The target is tubulin-specific chaperone A from Mesangiospermae.

Target sequence: MATLRNLKIKTSTCKRIVKELRSYEKEVEKEAAKTANMKENGADPYDLKQQENVLAESRMMVPDCHKRLETALADLKATLVL

Starting antibody Fv, with the heavy chain (HC) and light chain (LC) each numbered sequentially: VH: EVQLVQSGAEVKKPGASVKVSCKASGYTFTDHFMHWVRQAPGQGLEWIGYIFAGKGMTTYRRKFQGRVTMTADTSTSTVYMELSSLRSEDTAVYYCARDGLLTYRREFAYWGQGTLVTVSS VL: DVQVTQSPSSLSASVGDRVTITCRSSQSLEDFFGIKPLSWYLHKPGKAPQLLIYEADIRESGVPDRFSGSGSGTDFTLTISSLQPEDFATYYCQQSRKYPLTFGQGTKVEIK

Predicted complex (target, then binder):
């Protein structure tokens, strides 16, 4: 039946989003460490500002990924009730 | 629908400044990056920088650093790009363009109509 | 900076022709997730650029099926399967993997 296949697809979607979230968290850690190193080494102010913006952009990805996961979990829950 | 409406054409002398506006409507202004892109006569498209009004973030291409300032007025949903110390090579059509708020992908689905800035002696 | 270079710089074609434009980047555009942040635009004089393709192969809403994108790594292609009168324009690729965002030099598609 299509319902069991749909459950498998939606579970896989949730698992992929969790993996993406962990990857974004690791990227934030990497960019934060790079930013700290640039500050310690007296990097050019323009380059430091650009790196700080890159770090800020990466940090915005974590909440967005949480929203995607919440949506995917709600969709999976709705499929289980059927 | 999303609309980006820019201010009208400008004629300036070398050494002056120009301030171009881009009024946004049809979306939550603070959720999206606004970019500026220009095209000089006979040339391709050149990215200038962005402003993200939601966090007050700006990024400028290095060649424009020190000459460009981008600001936003959230009460009117308007961004401004000011370019100072104008030269004849700054003669171009200037576009504002909105991206989608996703990761590092900056594709521009919505553009303003363009503002011609002419710099002549 | 990531450079993107288009080929050809210009071409002449007739209505109904198949047109292929290539875009080569100086660095791989593929990110950690396999996303390819390469976009294609159509630009006509006096008008704003129009987004055709994003993420290398995803057609923007409202763009006709005759436009398609492909590629990965450093090599990307825009294909117009059957050229229409409204398709005579300049086409630009754009990378958004790294700042500064950069555009190709453009490919002018002219009527033969």
């Amino acid at each position: 039946m299509a319902t069991l296949r749909n459950l498998k697809i939606k579970t896989s979607t949730c698992k992929r989003i969790v993996k993406e979230l962990r990857s974004y968290e690791k990227e934030v850690e990497k960019e934060a460490a790079k930013t700290a190193n640039m500050k310690e080494n007296g990097a050019d102010p323009y380059d430091l500002k650009q790196q700080e913006n890159v770090l800020a952009e990466s940090r915005m990805m974590v909440p967005d990924c949480h929203k995607r996961l919440e949506t995917a979990l709600a969709d999976l829950k709705a499929t289980l009730v059927l | 629908e999303v609309q980006l409406v820019q201010s009208g054409a400008e004629v300036k002398k070398p050494g002056a400044s120009v301030k171009v506006s881009c009024k946004a409507s049809g979306y939550t202004f603070t959720d999206h990056f606004m970019h500026w892109v220009r095209q000089a006569p006979g040339q391709g498209l050149e990215w200038i920088g962005y402003i993200f009004a939601g966090k007050g973030m700006t990024t400028y291409r290095r060649k424009f650093q020190g000459r460009v300032t981008m600001t936003a007025d959230t009460s009117t949903s308007t961004v401004y790009m000011e370019l100072s110390s104008l030269r004849s090579e700054d003669t171009a059509v200037y576009y504002c363009a909105r991206d989608g708020l996703l990761t590092y992908r900056r594709e521009f689905a919505y553009w303003g109509q363009g503002t011609l800035v002419t710099v002549s002696s | 900076d990531v450079q993107v270079t288009q080929s050809p710089s210009s071409l002449s074609a007739s209505v109904g022709d198949r047109v292929t434009i290539t875009c080569r980047s100086s660095q791989s555009l593929e990110d950690f997730f396999g996303i390819k942040p390469l976009s294609w635009y159509l630009h006509k004089p006096g008008k704003a650029p129009q987004l055709l393709i994003y993420e290398a192969d995803i057609r923007e809403s409202g763009v006709p099926d005759r436009f398609s994108g492909s590629g990965s790594g450093t090599d990307f292609t825009l294909t117009i399967s059957s050229l229409q009168p409204e398709d005579f324009a300049t086409y630009y690729c754009q990378q958004s993997r790294k700042y500064p965002l950069t555009f190709g030099q453009g490919t002018k598609v002219e009527i033969k």

All structures and effects on binding described here came from computation, not from experiment.

The first design carried LC F32L, in CDR-L1, and scored about level with the starting antibody. LC Phe32 had rested against target Ser23, whereas the leucine lay against target Lys26. A smaller hydrophobic side chain apparently traded one modest contact for another, so the aromatic ring did not seem essential. The mutation was not kept.

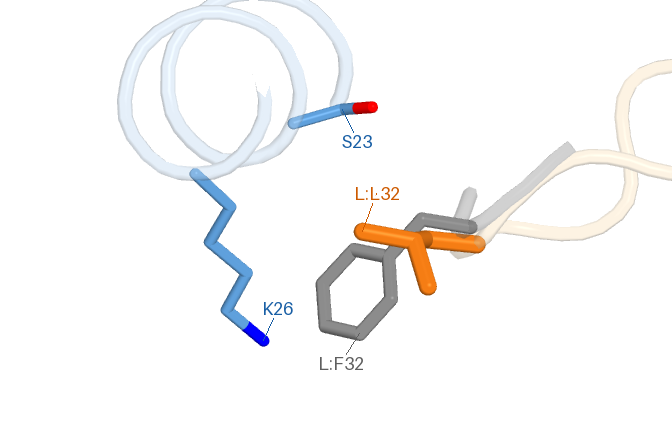
LC F32L beside target Ser23 and Lys26, with the old side chain in gray, the new one in orange and target residues in blue. Here and below, any dashes link polar atoms that lie close in one sampled model; the text counts only contacts that most of the models share.

HC T103S, in CDR-H3, left predicted affinity essentially unchanged. Removing the threonine methyl group cost this position its contact with target Met61, and the serine found no lasting partner. Elsewhere, HC Thr59 met target Gln50 while LC Phe33 left target Tyr24. These small gains and losses may have cancelled, and the starting antibody remained the best design so far.

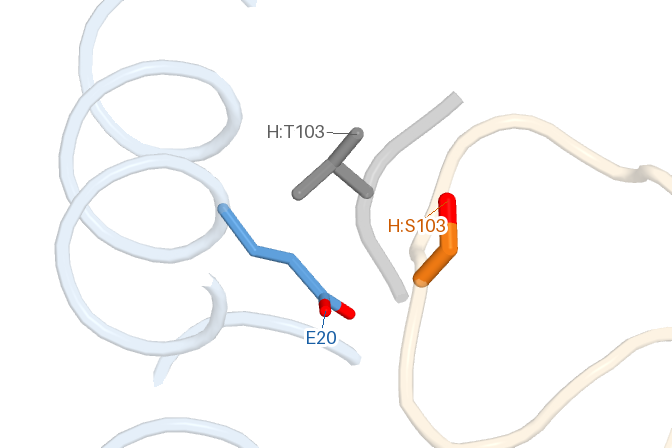
HC T103S, shown with target Glu20.

The CDR-H1 mutation HC F33N was computed to be unfavorable. HC Phe33 had covered target Glu57 and Met60, offering a broad nonpolar face that a short, polar asparagine cannot supply. Loss of that face was a plausible cause, but the variant could not be placed reliably on the target, so its own contacts were unknown.

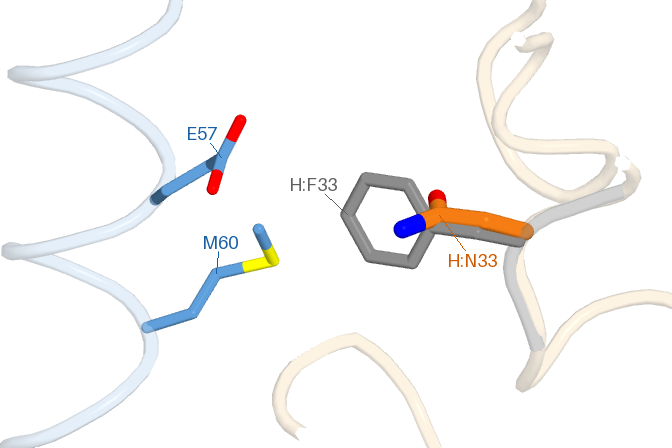
HC F33N superimposed on the earlier design's pose, with target Glu57 and Met60.

With HC Y50L, in CDR-H2, the antibody was predicted to bind more weakly. The tyrosine had formed a hydrogen bond to target Glu57, and leucine has neither the hydroxyl nor the ring that positions it. No dependable model of the new complex emerged, which left open whether the bond or the aromatic bulk mattered more. Tyrosine was retained.

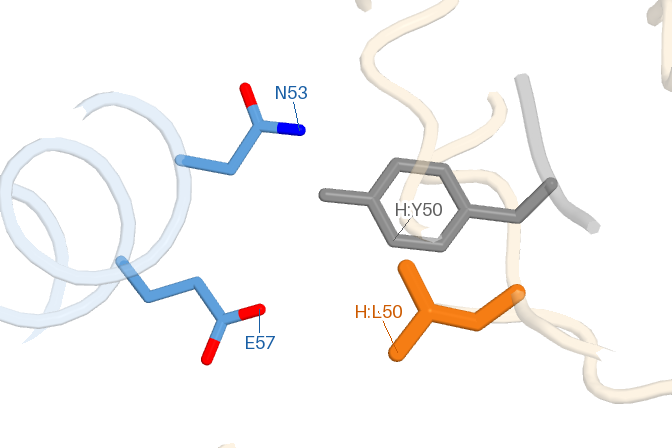
HC Y50L near target Asn53 and Glu57.

In the same loop, HC F52Y made no appreciable difference to predicted binding. Both the old ring and the new one lay against target Met60, a common pairing of an aromatic face with a polarizable thioether. The added hydroxyl gained no partner on the target and seemed merely tolerated, and the phenylalanine stayed.

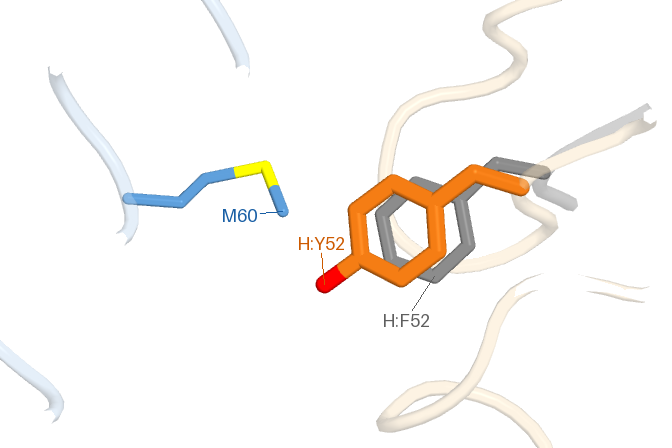
HC F52Y next to target Met60.

A design with HC L102I, in CDR-H3, scored neither clearly above nor below the best design so far. The leucine had only grazed target Met61, while the isoleucine settled against target Met60. Moving the branch point thus altered the local fit, but the side chain was equally large and equally nonpolar, which may explain the even result. It was not carried forward.

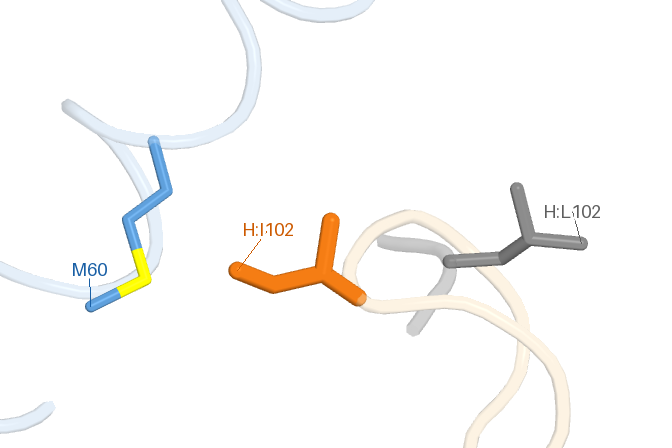
HC L102I alongside target Met60.

Predicted affinity rose sharply with LC P37K, in CDR-L1. Neither the proline nor the lysine made persistent contact with the target. The new contacts appeared on the other chain, where HC Leu102 now nestled against target Met60, Met61 and Asp64. The effect was therefore probably indirect. Proline restricts the backbone and lacks an amide hydrogen, and replacing it may have let CDR-L1 and the neighboring CDR-H3 settle differently, although a contribution from the lysine itself could not be excluded. This became the best design so far.

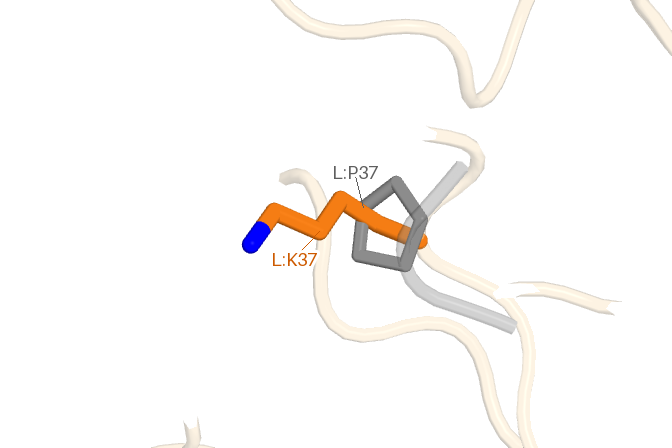
LC P37K, with no target residue close enough to be drawn.

On that background, HC R105T in CDR-H3 was computed to be strongly unfavorable. HC Arg105 had stretched along target Glu57 and Met61 and formed a salt bridge with the glutamate. The short, neutral threonine did not engage the target, and HC Leu102 lost its hold on target Met60, Met61 and Asp64. A new contact between HC Tyr104 and target Met61 evidently did not compensate.

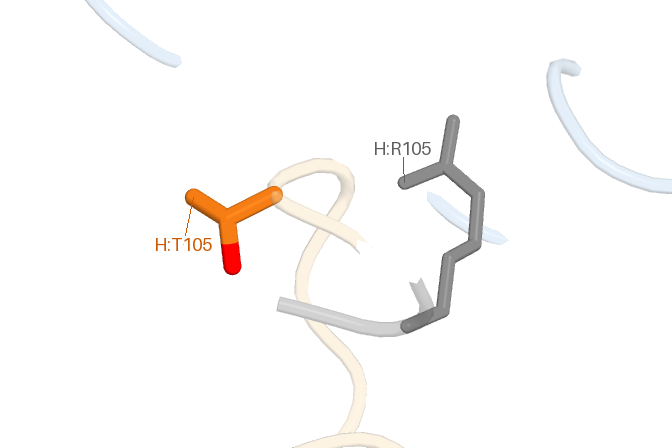
HC R105T, with no target residue within drawing range.

The design bearing HC T103W scored below the best design so far. The threonine had sat loosely near target Tyr24, Met61, Asp64 and Arg68, whereas the tryptophan pressed onto target Glu57, Met60 and Met61. HC Thr58 also gained a hydrogen bond to target Lys49, and HC Tyr104 reached target Met61. However, HC Met57 lost target Met60, and HC Leu102 lost both target methionines. The bulky indole seemed to displace residues that had already covered this patch, and it was dropped.

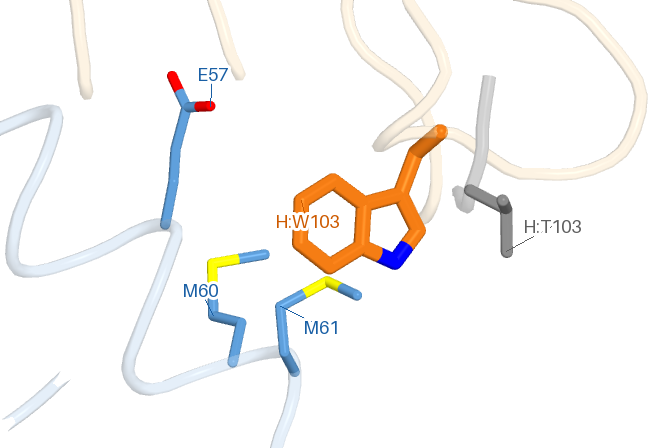
HC T103W with target Glu57, Met60 and Met61.

HC R105N was expected to hurt binding severely. Asparagine kept neither the arginine's salt bridge to target Glu57 nor its packing against that residue and target Met61, and HC Leu102 again came away from the target. The resemblance to the threonine variant suggested that polarity alone was insufficient here, and that length, positive charge or both helped seat the loop.

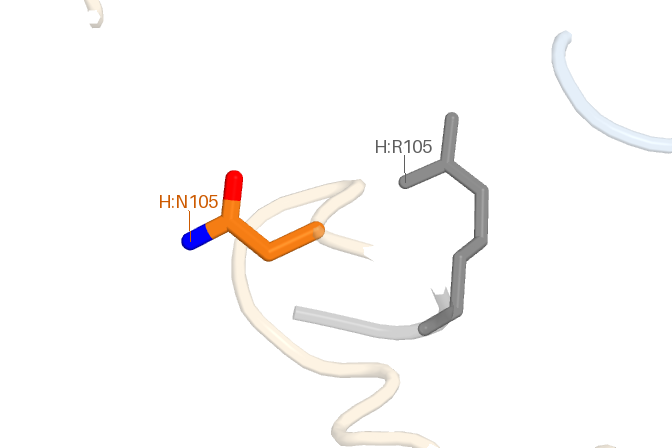
HC R105N, with no target residue near enough to appear.

The antibody with HC L102Q was predicted to bind more tightly. Where leucine had touched target Met60, Met61 and Asp64, glutamine kept only Asp64. Its neighbors gained, however: HC Thr103 came against target Asp64, and HC Tyr104 both contacted and hydrogen-bonded to target Glu20. In exchange, target Glu57 lost its hydrogen bond from HC Tyr50 and its salt bridge with HC Arg105, and LC Phe33 left target Tyr24. An amide probably suited the acidic surroundings better than a hydrocarbon did, allowing CDR-H3 to shift. The mutation joined LC P37K in the best design so far.

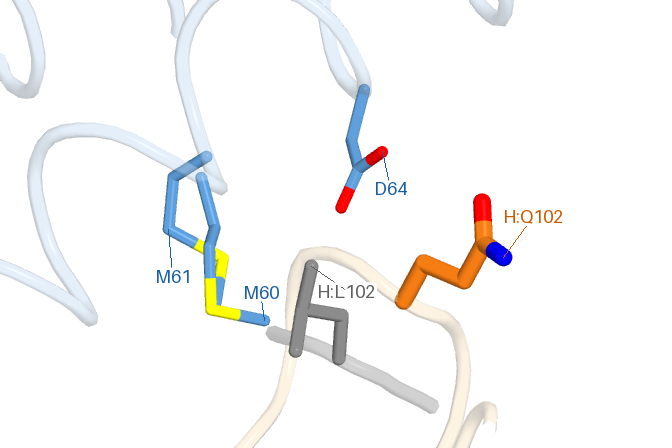
HC L102Q beside target Met60, Met61 and Asp64.

When HC R105T was tried on this new background, predicted affinity fell steeply. The arginine had still lain along target Glu57 and Met61, but its salt bridge now went to target Asp64. Threonine preserved none of this. HC Thr103 also lost target Asp64, and HC Tyr104 moved from target Glu20 to target Met60 and Met61. Whichever carboxylate it paired with, the arginine appeared to hold the rest of CDR-H3 in register.

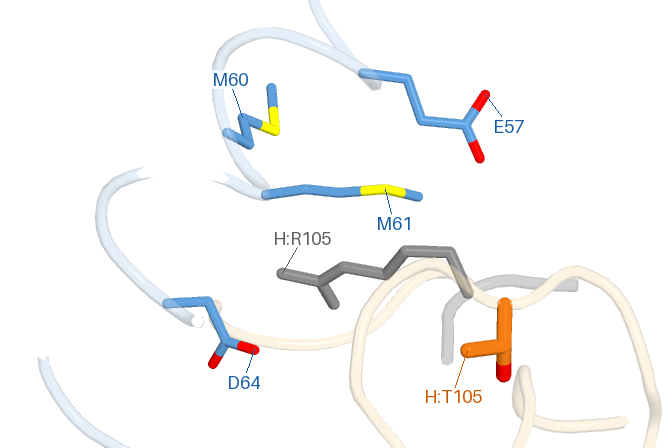
HC R105T with target Glu57, Met60, Met61 and Asp64.

HC M57L, in CDR-H2, scored far below the best design so far. Methionine had spanned target Asn53 and Ala56, but leucine reached only the alanine. Nearby, HC Thr59 lost its contact with target Gln50 and its hydrogen bond to target Asn53, while HC Thr103 gained a contact with target Tyr24. Hydrophobicity was apparently not enough, and the flexible, unbranched methionine may have fitted the helix in a way that leucine could not.

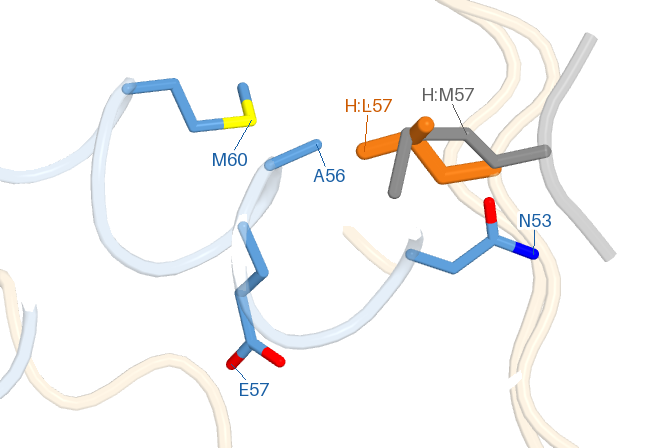
HC M57L among target Asn53, Ala56, Glu57 and Met60.

At the same position, HC M57S was predicted to bind much more weakly. Serine merely brushed target Asn53 and gave up target Ala56. HC Lys55 parted from target Met60, and HC Tyr104 lost hydrogen bonds to target Glu20 and Arg68, although LC Phe33 picked up target Lys26. Together with the leucine result, this pointed to a need for methionine's reach, and HC Met57 stayed.

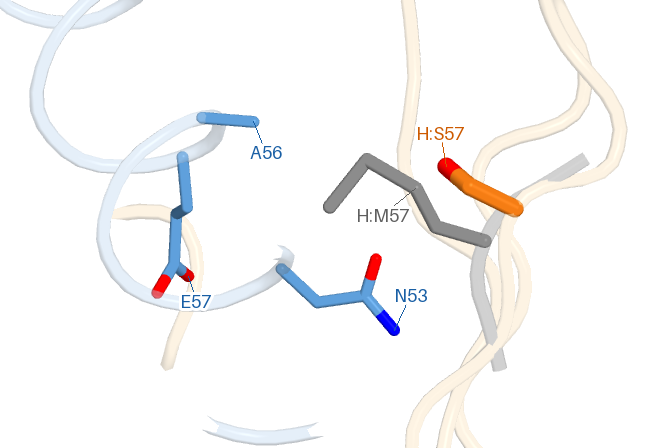
HC M57S near target Asn53, Ala56 and Glu57.

The CDR-L1 mutation LC F33G was computed to be roughly neutral. The ring had leaned on target Arg22 and Ser23, whereas glycine only skimmed target Lys19, Ser23 and Lys26. A backbone hydrogen bond formed between LC Phe32 and target Glu27, and LC Asp31 came close to the like charge of that same glutamate. The new bond may have offset the lost packing and the repulsion. The glycine was not adopted.

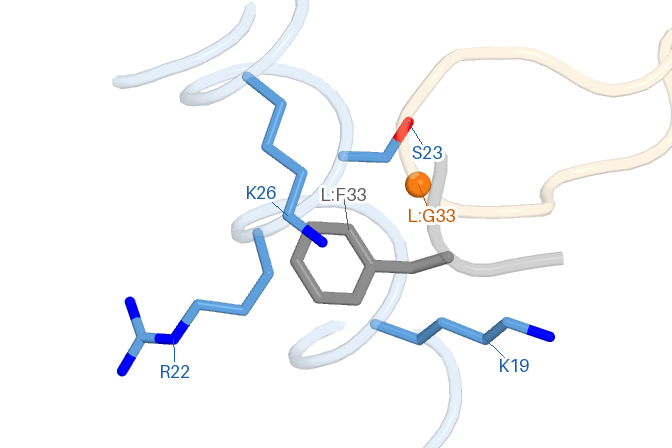
LC F33G with target Lys19, Arg22, Ser23 and Lys26.

LC D31A, in the same loop, was expected to help binding. The aspartate had hydrogen-bonded to target Ser23, and alanine made only glancing contact with target Ser23 and Glu27. However, LC Phe32 now lay against that serine and formed a backbone hydrogen bond with it, and LC Phe33 gained target Lys26. Removing a carboxylate near target Glu27 plausibly relieved repulsion and let the aromatic residues settle, outweighing the lost bond. This became the best design so far.

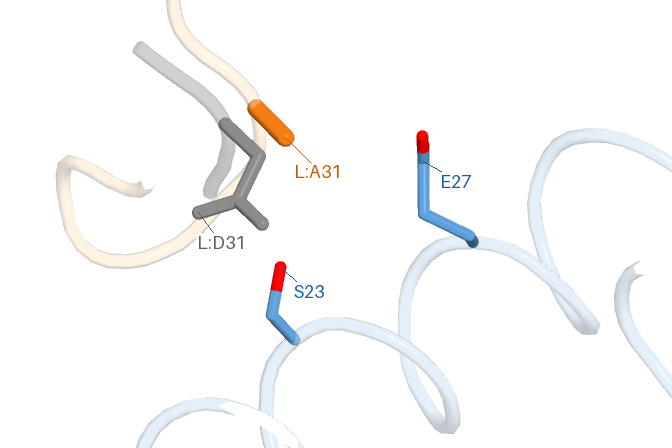
LC D31A next to target Ser23 and Glu27.

Predicted affinity held about steady with LC I35V, also in CDR-L1. Isoleucine had contacted target Lys19 and Glu20, and valine, one carbon smaller, contacted target Lys19 and Ser23. Either branched side chain seemed adequate on this stretch of helix, and the isoleucine was left in place.

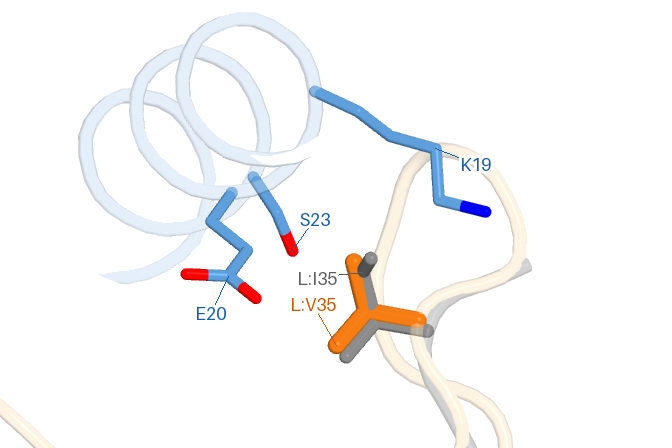
LC I35V beside target Lys19, Glu20 and Ser23.

The best design overall was LC P37K + HC L102Q + LC D31A. It was predicted to bind far more tightly than the starting antibody, and its interface was modelled with confidence.

Its sequence: VH: EVQLVQSGAEVKKPGASVKVSCKASGYTFTDHFMHWVRQAPGQGLEWIGYIFAGKGMTTYRRKFQGRVTMTADTSTSTVYMELSSLRSEDTAVYYCARDGLQTYRREFAYWGQGTLVTVSS VL: DVQVTQSPSSLSASVGDRVTITCRSSQSLEAFFGIKKLSWYLHKPGKAPQLLIYEADIRESGVPDRFSGSGSGTDFTLTISSLQPEDFATYYCQQSRKYPLTFGQGTKVEIK

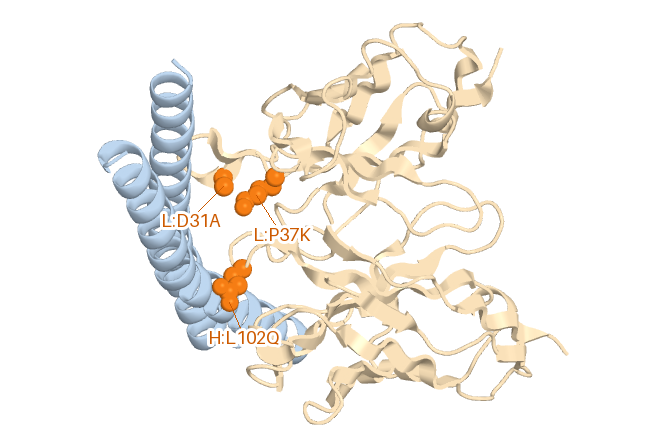
The whole final complex, with the target in pale blue, the binder in pale orange and the side chains of LC P37K + HC L102Q + LC D31A as orange spheres.

Taken together, the predictions favored a binder that covered the target's helical surface from Asn53 to Met61 with well-fitted nonpolar groups and met its carboxylates with positive charge. That meant aromatic rings at HC 33 and HC 52 over target Met60, and methionine at HC 57 across target Asn53 and Ala56. It also meant arginine at HC 105, lying along target Glu57 and Met61 and pairing with target Asp64. Glutamine was preferred at HC 102 and a small residue at HC 103, with HC Tyr104 reaching target Glu20. Tyrosine was favored over leucine at HC 50, although its hydrogen bond did not persist.

In CDR-L1, the predictions favored lysine over proline at LC 37 and alanine over aspartate at LC 31, both apparently acting through other residues. LC 32, 33 and 35 each tolerated a smaller side chain. The final model also had salt bridges from HC Arg62 to target Asp44 and Asp47, HC Arg106 to target Glu57, LC Arg97 to target Glu27, and LC Glu55 and Asp57 to target Arg16, but no mutation tested their worth. The changes to avoid, as computed, were shortening HC Arg105 to a neutral residue, putting a branched or small side chain at HC 57, removing the rings at HC 33 or HC 50, and crowding the target's methionines with bulk at HC 103.